The target is the archaeal hydrogenase maturation nickel metallochaperone HypA.

Target sequence: MHEYEVARKIRETIKSDKIGILEIIIQDFINLWFQGKRFTDEDFTKKLMSFAKTYDFGHVIILNGRKQGIAIRFWEKGRQIELKGE

Starting nanobody, numbered sequentially along the chain: EVQLVESGGGLVQAGGSLGLSCSASGLTLSLSSTGWYRQAPGKQREFVARITSSDETYYADTVKGRFTISRDNAKNTVYLQMNSLKPEDTAVYYCSSRRFFGSPYWGQGTLVTVSS

Modelled complex:
């Protein structure tokens, strides 16, 4: 799936959502971009940051109590949301 | 096949409490964003509460402090505890869940009637 189509689907989902967020578990995002490929944590982080900047999403990686990433939260910039795991 | 099945609806007096359940098959709720919506006769469906895959919770202003959403991952079930019920809370309550992007799945609804 092209990056543009991913961004469009995320934006459509956010716009239809009453809260205005979309949470995707890390494994689903990995499957989307790195399916079957080798990658580092740095590769993932760089791709996520570049994607969010290119398509103008707010984003945060949600961590568990062991500081491991469990989900990514997306929103349209300019919208106030509650952040967790800072 | 994904199925969401609500239960626990019924008749309760104002000021009372009621607990709703949403059981899922074909969809893992611990990996999903799951919520409750309600629709009163002649009104549009409105958001009530949501719990995300990361356990973040969100509530409509009209229910904050009275309703609590929670999830039991072992039972693949999401709950809505409703306290201090008012006649205005009378509606069909729907469970809705989504794991990725796109359209969510919906349950059939369960009727809650709050009498004066």
């Amino acid at each position: 799936m092209h990056e543009y189509e991913v961004a469009r689907k995320i934006r459509e989902t956010i716009k239809s959502d009453k809260i205005g967020i979309l949470e995707i578990i890390i494994q689903d995002f990995i499957n989307l971009w790195f399916q079957g490929k080798r990658f580092t944590d740095e590769d993932f982080t760089k791709k996520l940051m570049s994607f969010a900047k290119t398509y103008d999403f707010g984003h945060v990686i949600i961590l568990n109590g062991r500081k491991q990433g469990i989900a990514i939260r997306f929103w349209e910039k300019g919208r106030q949301i509650e952040l967790k795991g800072e | 096949e994904v199925q969401l099945v609500e239960s626990g609806g019924g008749l309760v007096q104002a000021g009372g409490s009621l607990g709703l359940s949403c059981s899922a098959s074909g969809l893992t709720l611990s990996l999903s964003s799951t919520g409750w919506y309600r629709q009163a006769p002649g009104k549009q469906r409105e958001f009530v509460a949501r719990i995300t895959s990361s356990d973040e919770t969100y509530y409509a202003d009209t229910v904050k402090g009275r309703f609590t959403i929670s999830r039991d991952n072992a039972k693949n079930t999401v709950y809505l505890q409703m306290n201090s019920l008012k006649p205005e809370d009378t509606a069909v309550y729907y469970c809705s869940s989504r794991r990725f992007f796109g359209s969510p799945y919906w349950g059939q609804g369960t009727l809650v009637t709050v009498s004066s």

All structures and outcomes here are computed, and none has been measured.

## Variant 1: R98→F/F100→L

Within the binder, the R98→F/F100→L change sharply decreases predicted affinity for the target. In the baseline, currently the starting design, these CDR3 residues reach two target helices: R98 rests against T13, and F100 against D28 and L32, plus strand residue I24. The variant has no reliable placement, and the effects of removing a charge and shrinking a hydrophobic side chain cannot be separated.

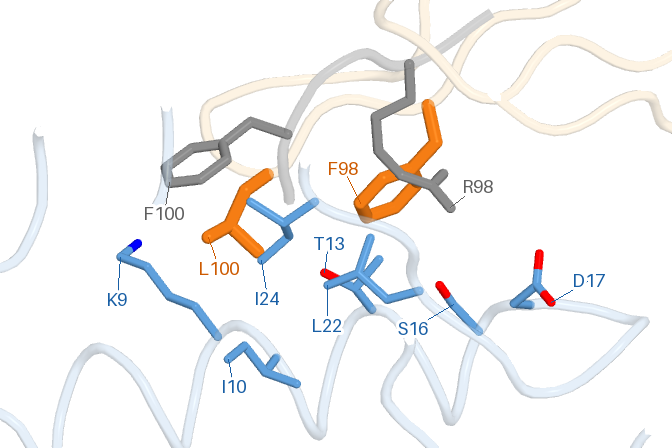
R98→F/F100→L overlaid on the baseline pose near target T13, D17 and I24, with old side chains gray, new ones orange and target residues blue. Only one of the repeated predictions is pictured each time, with dashes for its possible hydrogen bonds; a bond that most other predictions lack is treated as absent in the text.

## Variant 2: Y58→D

Consider Y58→D, which greatly worsens predicted binding. The binder's CDR2 tyrosine covers target loop residues I19 and I21, whereas the aspartate variant does not dock convincingly. A short, charged side chain is probably a poor partner for two isoleucines.

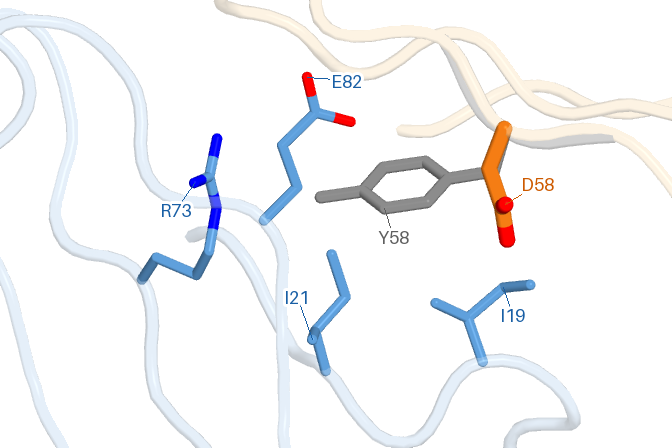
Y58→D overlaid on the baseline pose, with target I19 and I21.

## Variant 3: S54→M/R98→N

Model output for S54→M/R98→N: severely impaired binding to the target. Binder S54, in CDR2, hydrogen-bonds to target E23 through both side chain and backbone, and sits against I62. Methionine lacks that hydroxyl, while asparagine shortens the CDR3 side chain that meets target T13. No dependable pose emerges, and either substitution could be responsible.

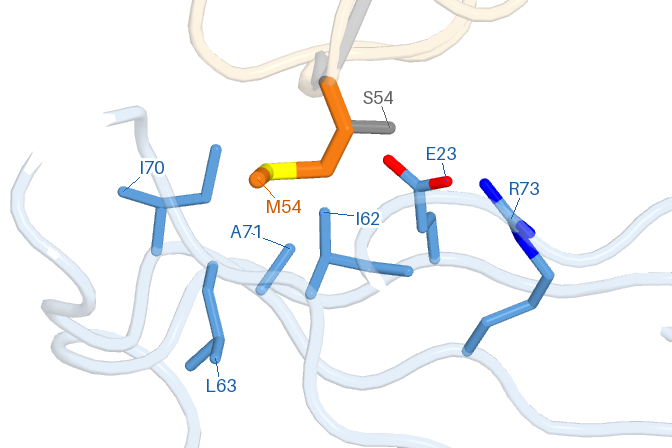
S54→M overlaid on the baseline pose, with target E23 and I62.

## Variant 4: R50→K/Y58→R

The R50→K/Y58→R change in CDR2 substantially lowers predicted affinity. Binder R50 forms a salt bridge with target D17, and lysine keeps its charge but changes its reach and bonding geometry. Arginine at 58 brings a charge to the target's hydrophobic I19 and I21. The variant's position is uncertain, and both changes are plausible causes.

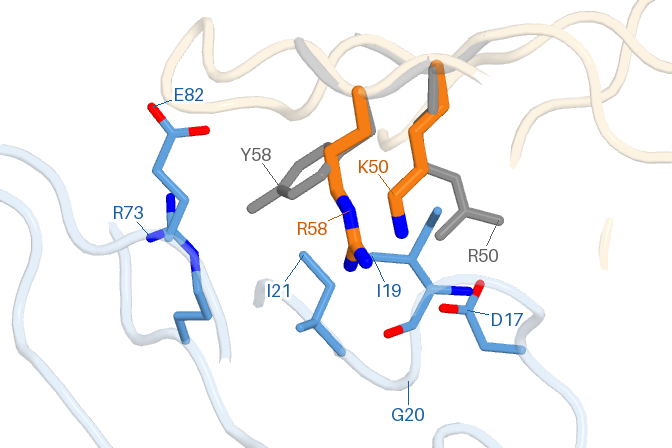
R50→K/Y58→R overlaid on the baseline pose, with target D17, I19 and I21.

## Variant 5: R50→G/S54→R

Consider R50→G/S54→R, which tends to worsen predicted binding. Glycine removes the binder side chain that pairs with target D17. Arginine could in principle pair with target E23, but it is much bulkier than the serine lodged between E23 and I62. With no trustworthy pose, these remain possible explanations.

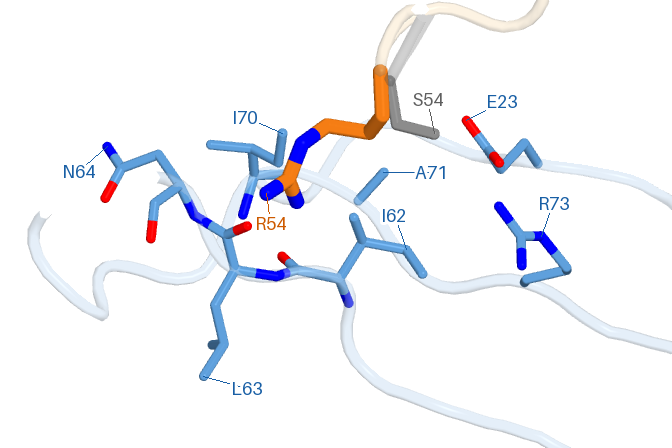
S54→R overlaid on the baseline pose, with target E23, I62 and I70.

## Variant 6: S53→K/E56→T

Model output for S53→K/E56→T: impaired binding to the target. In the baseline's CDR2, S53 hydrogen-bonds to target E23 and E56 forms a salt bridge with target K84. The variant does not settle into a clear pose. Adding positive charge near the target glutamate is apparently not enough to help, though neither substitution is tested alone.

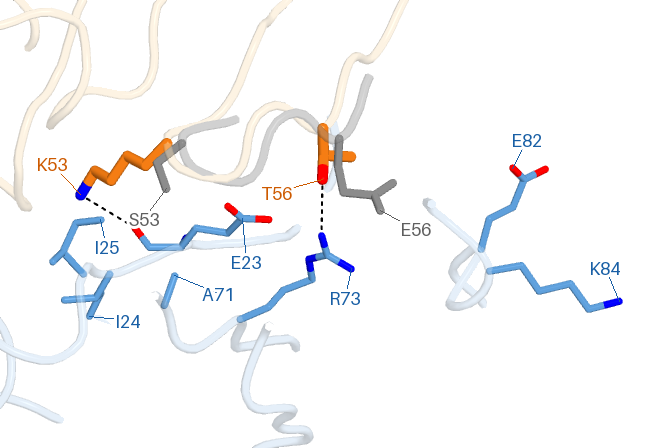
S53→K/E56→T with target E23, R73 and K84.

## Variant 7: T52→K

Within the binder, the T52→K change sharply decreases predicted affinity. This CDR2 threonine lies against target E23 and hydrogen-bonds to it, while the lysine variant cannot be placed with confidence. Despite the complementary charge, a long side chain ending in an amine probably fits poorly here, close to the target's hydrophobic I21.

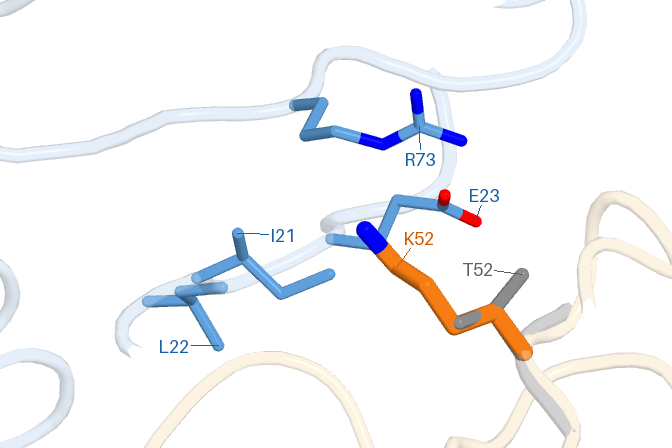
T52→K overlaid on the baseline pose, with target I21, L22 and E23.

## Variant 8: R50→N/S54→N

Consider R50→N/S54→N, which greatly worsens predicted binding and leaves the pose unresolved. Asparagine can hydrogen-bond, but at binder position 50 it cannot form the salt bridge to target D17, and at 54 it is larger than the serine that engages target E23. Polarity alone seems insufficient at one or both sites.

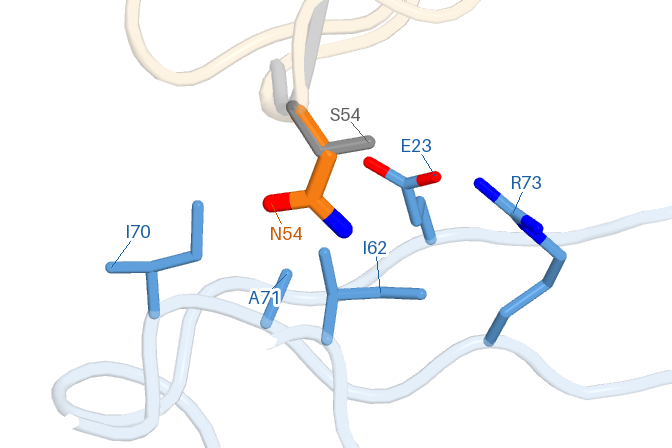
S54→N overlaid on the baseline pose, with target E23 and I62.

## Variant 9: R98→N/F101→M

Model output for R98→N/F101→M: severely impaired binding to the target. Binder F101, in CDR3, lies along a target helix at K9, I10 and T13, and R98 also touches T13. Methionine trades a flat ring for a flexible chain, and no reliable complex forms. R98→N also appears in variant 3, which makes it a suspect without isolating it.

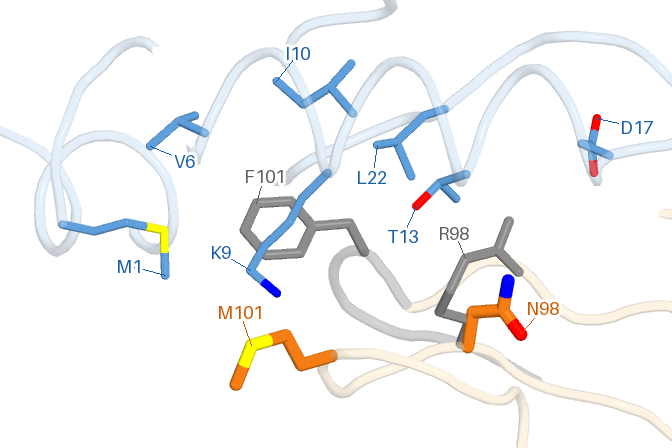
R98→N/F101→M overlaid on the baseline pose, with target K9, I10 and T13.

## Variant 10: G102→R

The G102→R change in CDR3 substantially lowers predicted affinity. The binder's glycine hydrogen-bonds through its backbone to target T13, and the arginine variant has no convincing pose. Glycine may permit a close approach or a loop shape that a large side chain prevents.

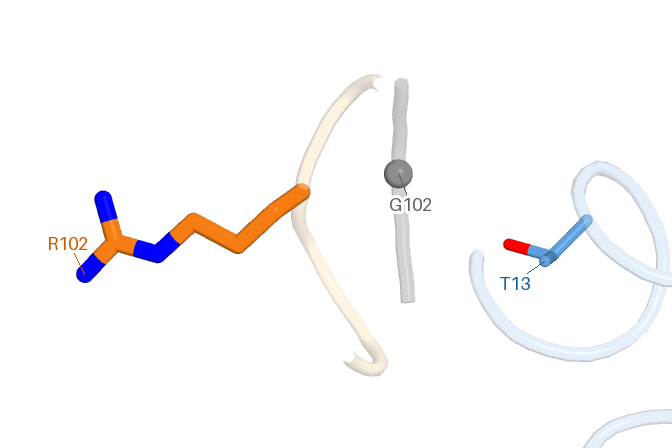
G102→R overlaid on the baseline pose, with target T13.

## Variant 11: R99→K/F101→L

Consider R99→K/F101→L, which greatly worsens predicted binding. Binder R99 forms a salt bridge with target D28, while F101 covers target K9, I10 and T13. The CDR3 substitutions preserve charge and hydrophobicity respectively, yet the docking becomes unreliable. Side-chain shape probably matters at one or both positions.

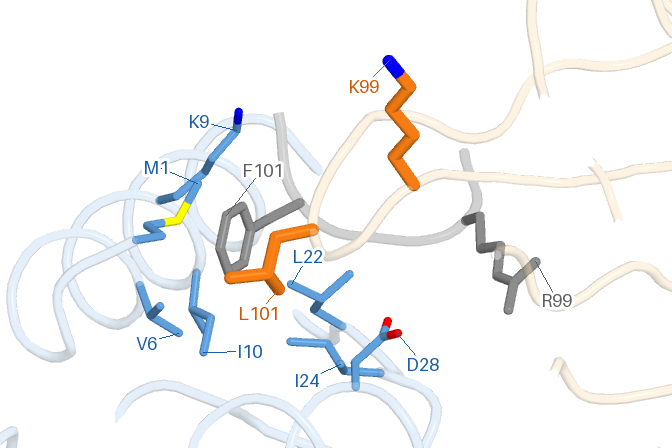
R99→K/F101→L with target K9, I10 and D28.

## Variant 12: T57→N

Model output for T57→N: essentially unaltered binding to the target. Neither threonine nor asparagine at this CDR2 position makes lasting contact, which probably explains the tolerance. Binder F101 picks up target M1 without evident benefit. The starting design remains the baseline.

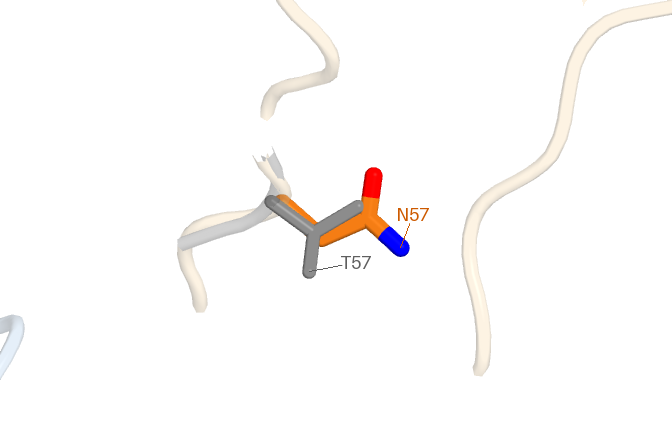
T57→N, with no target residue close enough to be drawn.

## Variant 13: F100→M

Within the binder, the F100→M change increases predicted affinity. Methionine meets the same target residues as phenylalanine: I24, D28 and L32. Neighboring binder F101 now also reaches target I24, while binder S53 loses its hydrogen bond to target E23. The flexible side chain may let CDR3 settle more snugly, although the contacts do not establish this. F100→M enters the baseline.

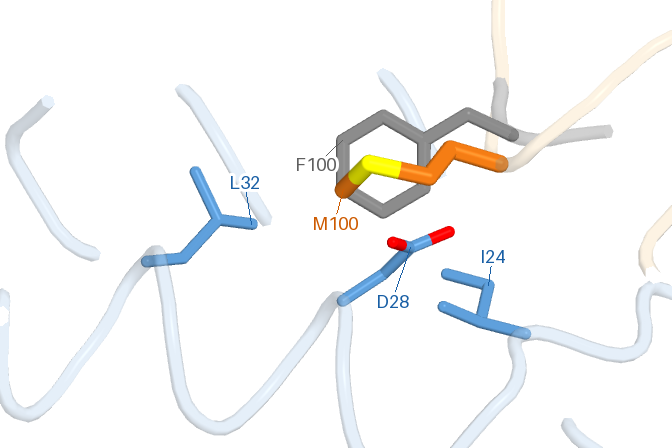
F100→M with target I24, D28 and L32.

## Variant 14: Y58→F

Consider Y58→F, which tends to leave predicted binding alone. Phenylalanine keeps the contacts with target I19 and I21 and adds L83, suggesting that the ring matters more than the hydroxyl. Nearby, binder E56 gains a salt bridge with target R73 but also approaches the like-charged target E23. The baseline keeps Y58.

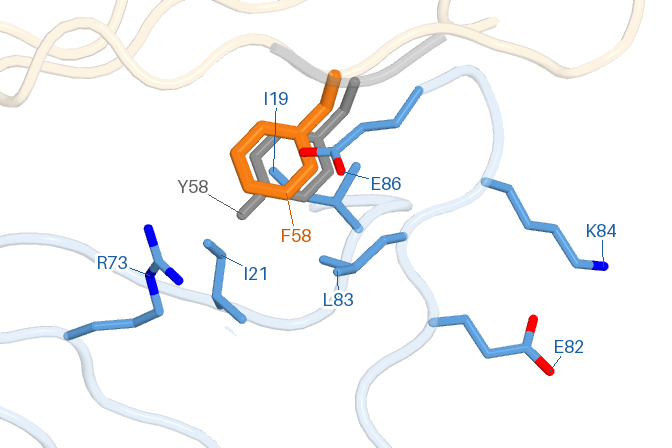
Y58→F with target I19, I21 and L83.

## Variant 15: S53→T/E56→S

Model output for S53→T/E56→S: improved binding to the target. In the current baseline, binder S53 only grazes target E23, I25 and A71, and binder E56 only grazes E23 and R73. Threonine restores the hydrogen bond to E23 and, with its extra methyl group, leans against I25. Serine hydrogen-bonds to target R73 and removes a negative charge near E23. Either or both could account for the gain, and both are carried forward.

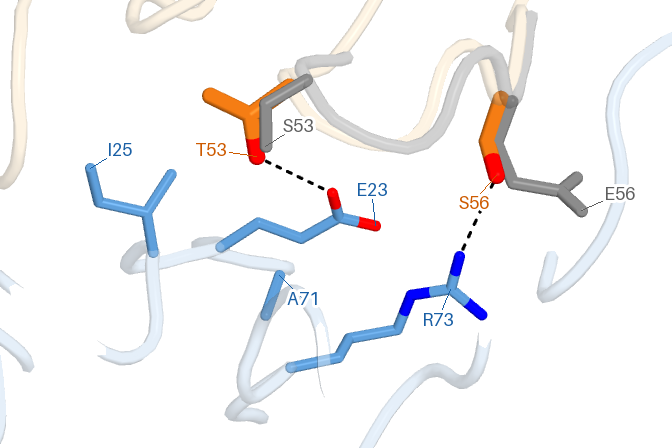
S53→T/E56→S with target E23, I25 and R73.

## Variant 16: Y58→E

The Y58→E change sharply decreases the binder's predicted affinity. Tyrosine now contacts target E82 as well as I19 and I21, and the glutamate variant has no dependable pose. As with aspartate, a carboxylate probably suits the isoleucines poorly, and it may also repel E82.

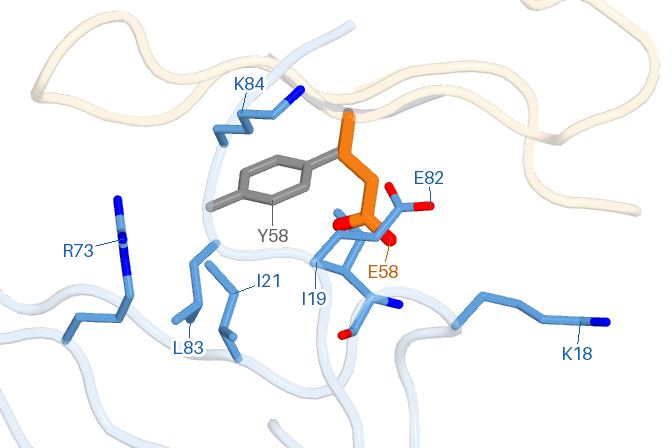
Y58→E overlaid on the baseline pose, with target I19, I21 and E82.

## Variant 17: L31→S/T52→L

Consider L31→S/T52→L, which tends to improve predicted binding. In CDR1, serine keeps the contact that leucine made with target I25. In CDR2, L52 gives up threonine's hydrogen bond to target E23 but still lies against it, and extends to I19 and I21. Binder T53 also gains a backbone hydrogen bond to E23. Added hydrophobic coverage is a plausible explanation, though the pair is not separated. Both substitutions join the baseline.

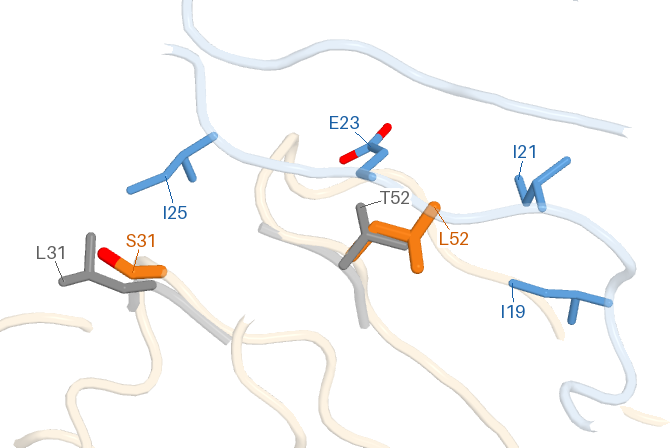
L31→S/T52→L with target I19, I21, E23 and I25.

## Variant 18: Y58→M

Model output for Y58→M: impaired binding to the target. Methionine keeps target I19 and reaches L83 but loses I21, and binder framework residue F47 loses contact with target K18. The pose survives, unlike with the acidic replacements, but a flexible chain seems to cover this patch less well than a ring. The baseline keeps Y58.

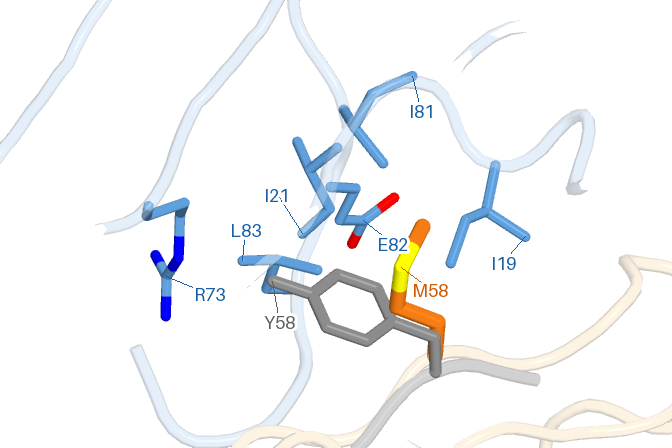
Y58→M with target I19, I21 and L83.

## Final design

The best design is variant 17, which carries L31→S/T52→L/S53→T/E56→S/F100→M. Its predicted binding is far better than that of the starting design, and its modelled interface is moderately confident.

Final sequence: EVQLVESGGGLVQAGGSLGLSCSASGLTLSSSSTGWYRQAPGKQREFVARILTSDSTYYADTVKGRFTISRDNAKNTVYLQMNSLKPEDTAVYYCSSRRMFGSPYWGQGTLVTVSS

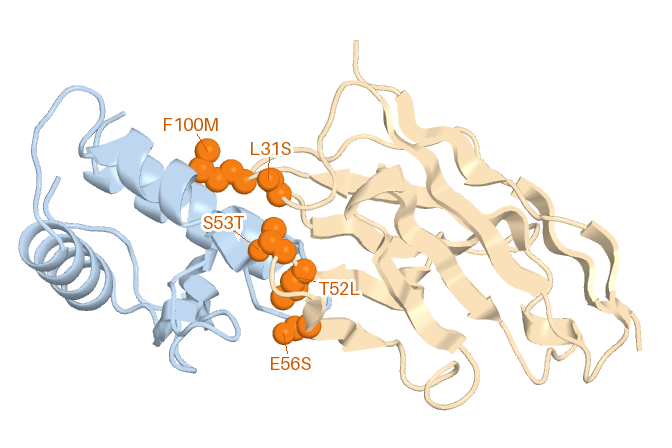
The final complex, with the target pale blue, the binder pale orange and side chains that differ from the start as orange spheres.

## What this target wants from a binder

The predictions favor hydrophobic cover for the target's I19 and I21 loop, supplied by binder F47, L52 and Y58. The evidence is clearest at 58, where tyrosine and phenylalanine are comparable, methionine is poorer and acidic residues are much poorer.

Along the target strands, the predictions favor small hydroxyl side chains: binder T53 and S54 bond to E23, and S56 to R73, while S31 and T53 touch I25. Every variant placing lysine or arginine at 52, 53 or 54 fares worse, so charge complementarity with E23 appears insufficient.

At the target helices, the favored CDR3 has flexible M100 against I24 and D28, aromatic F101 across M1, K9, I10, T13 and I24, and G102 bonding to T13 through its backbone. Arginine at 102 is strongly disfavored.

Binder arginines supply the salt bridges, R50 and R98 to target D17 and R99 to target D28. The predictions favor keeping them, along with S54 and F101, with the caveat that each was replaced only alongside another substitution.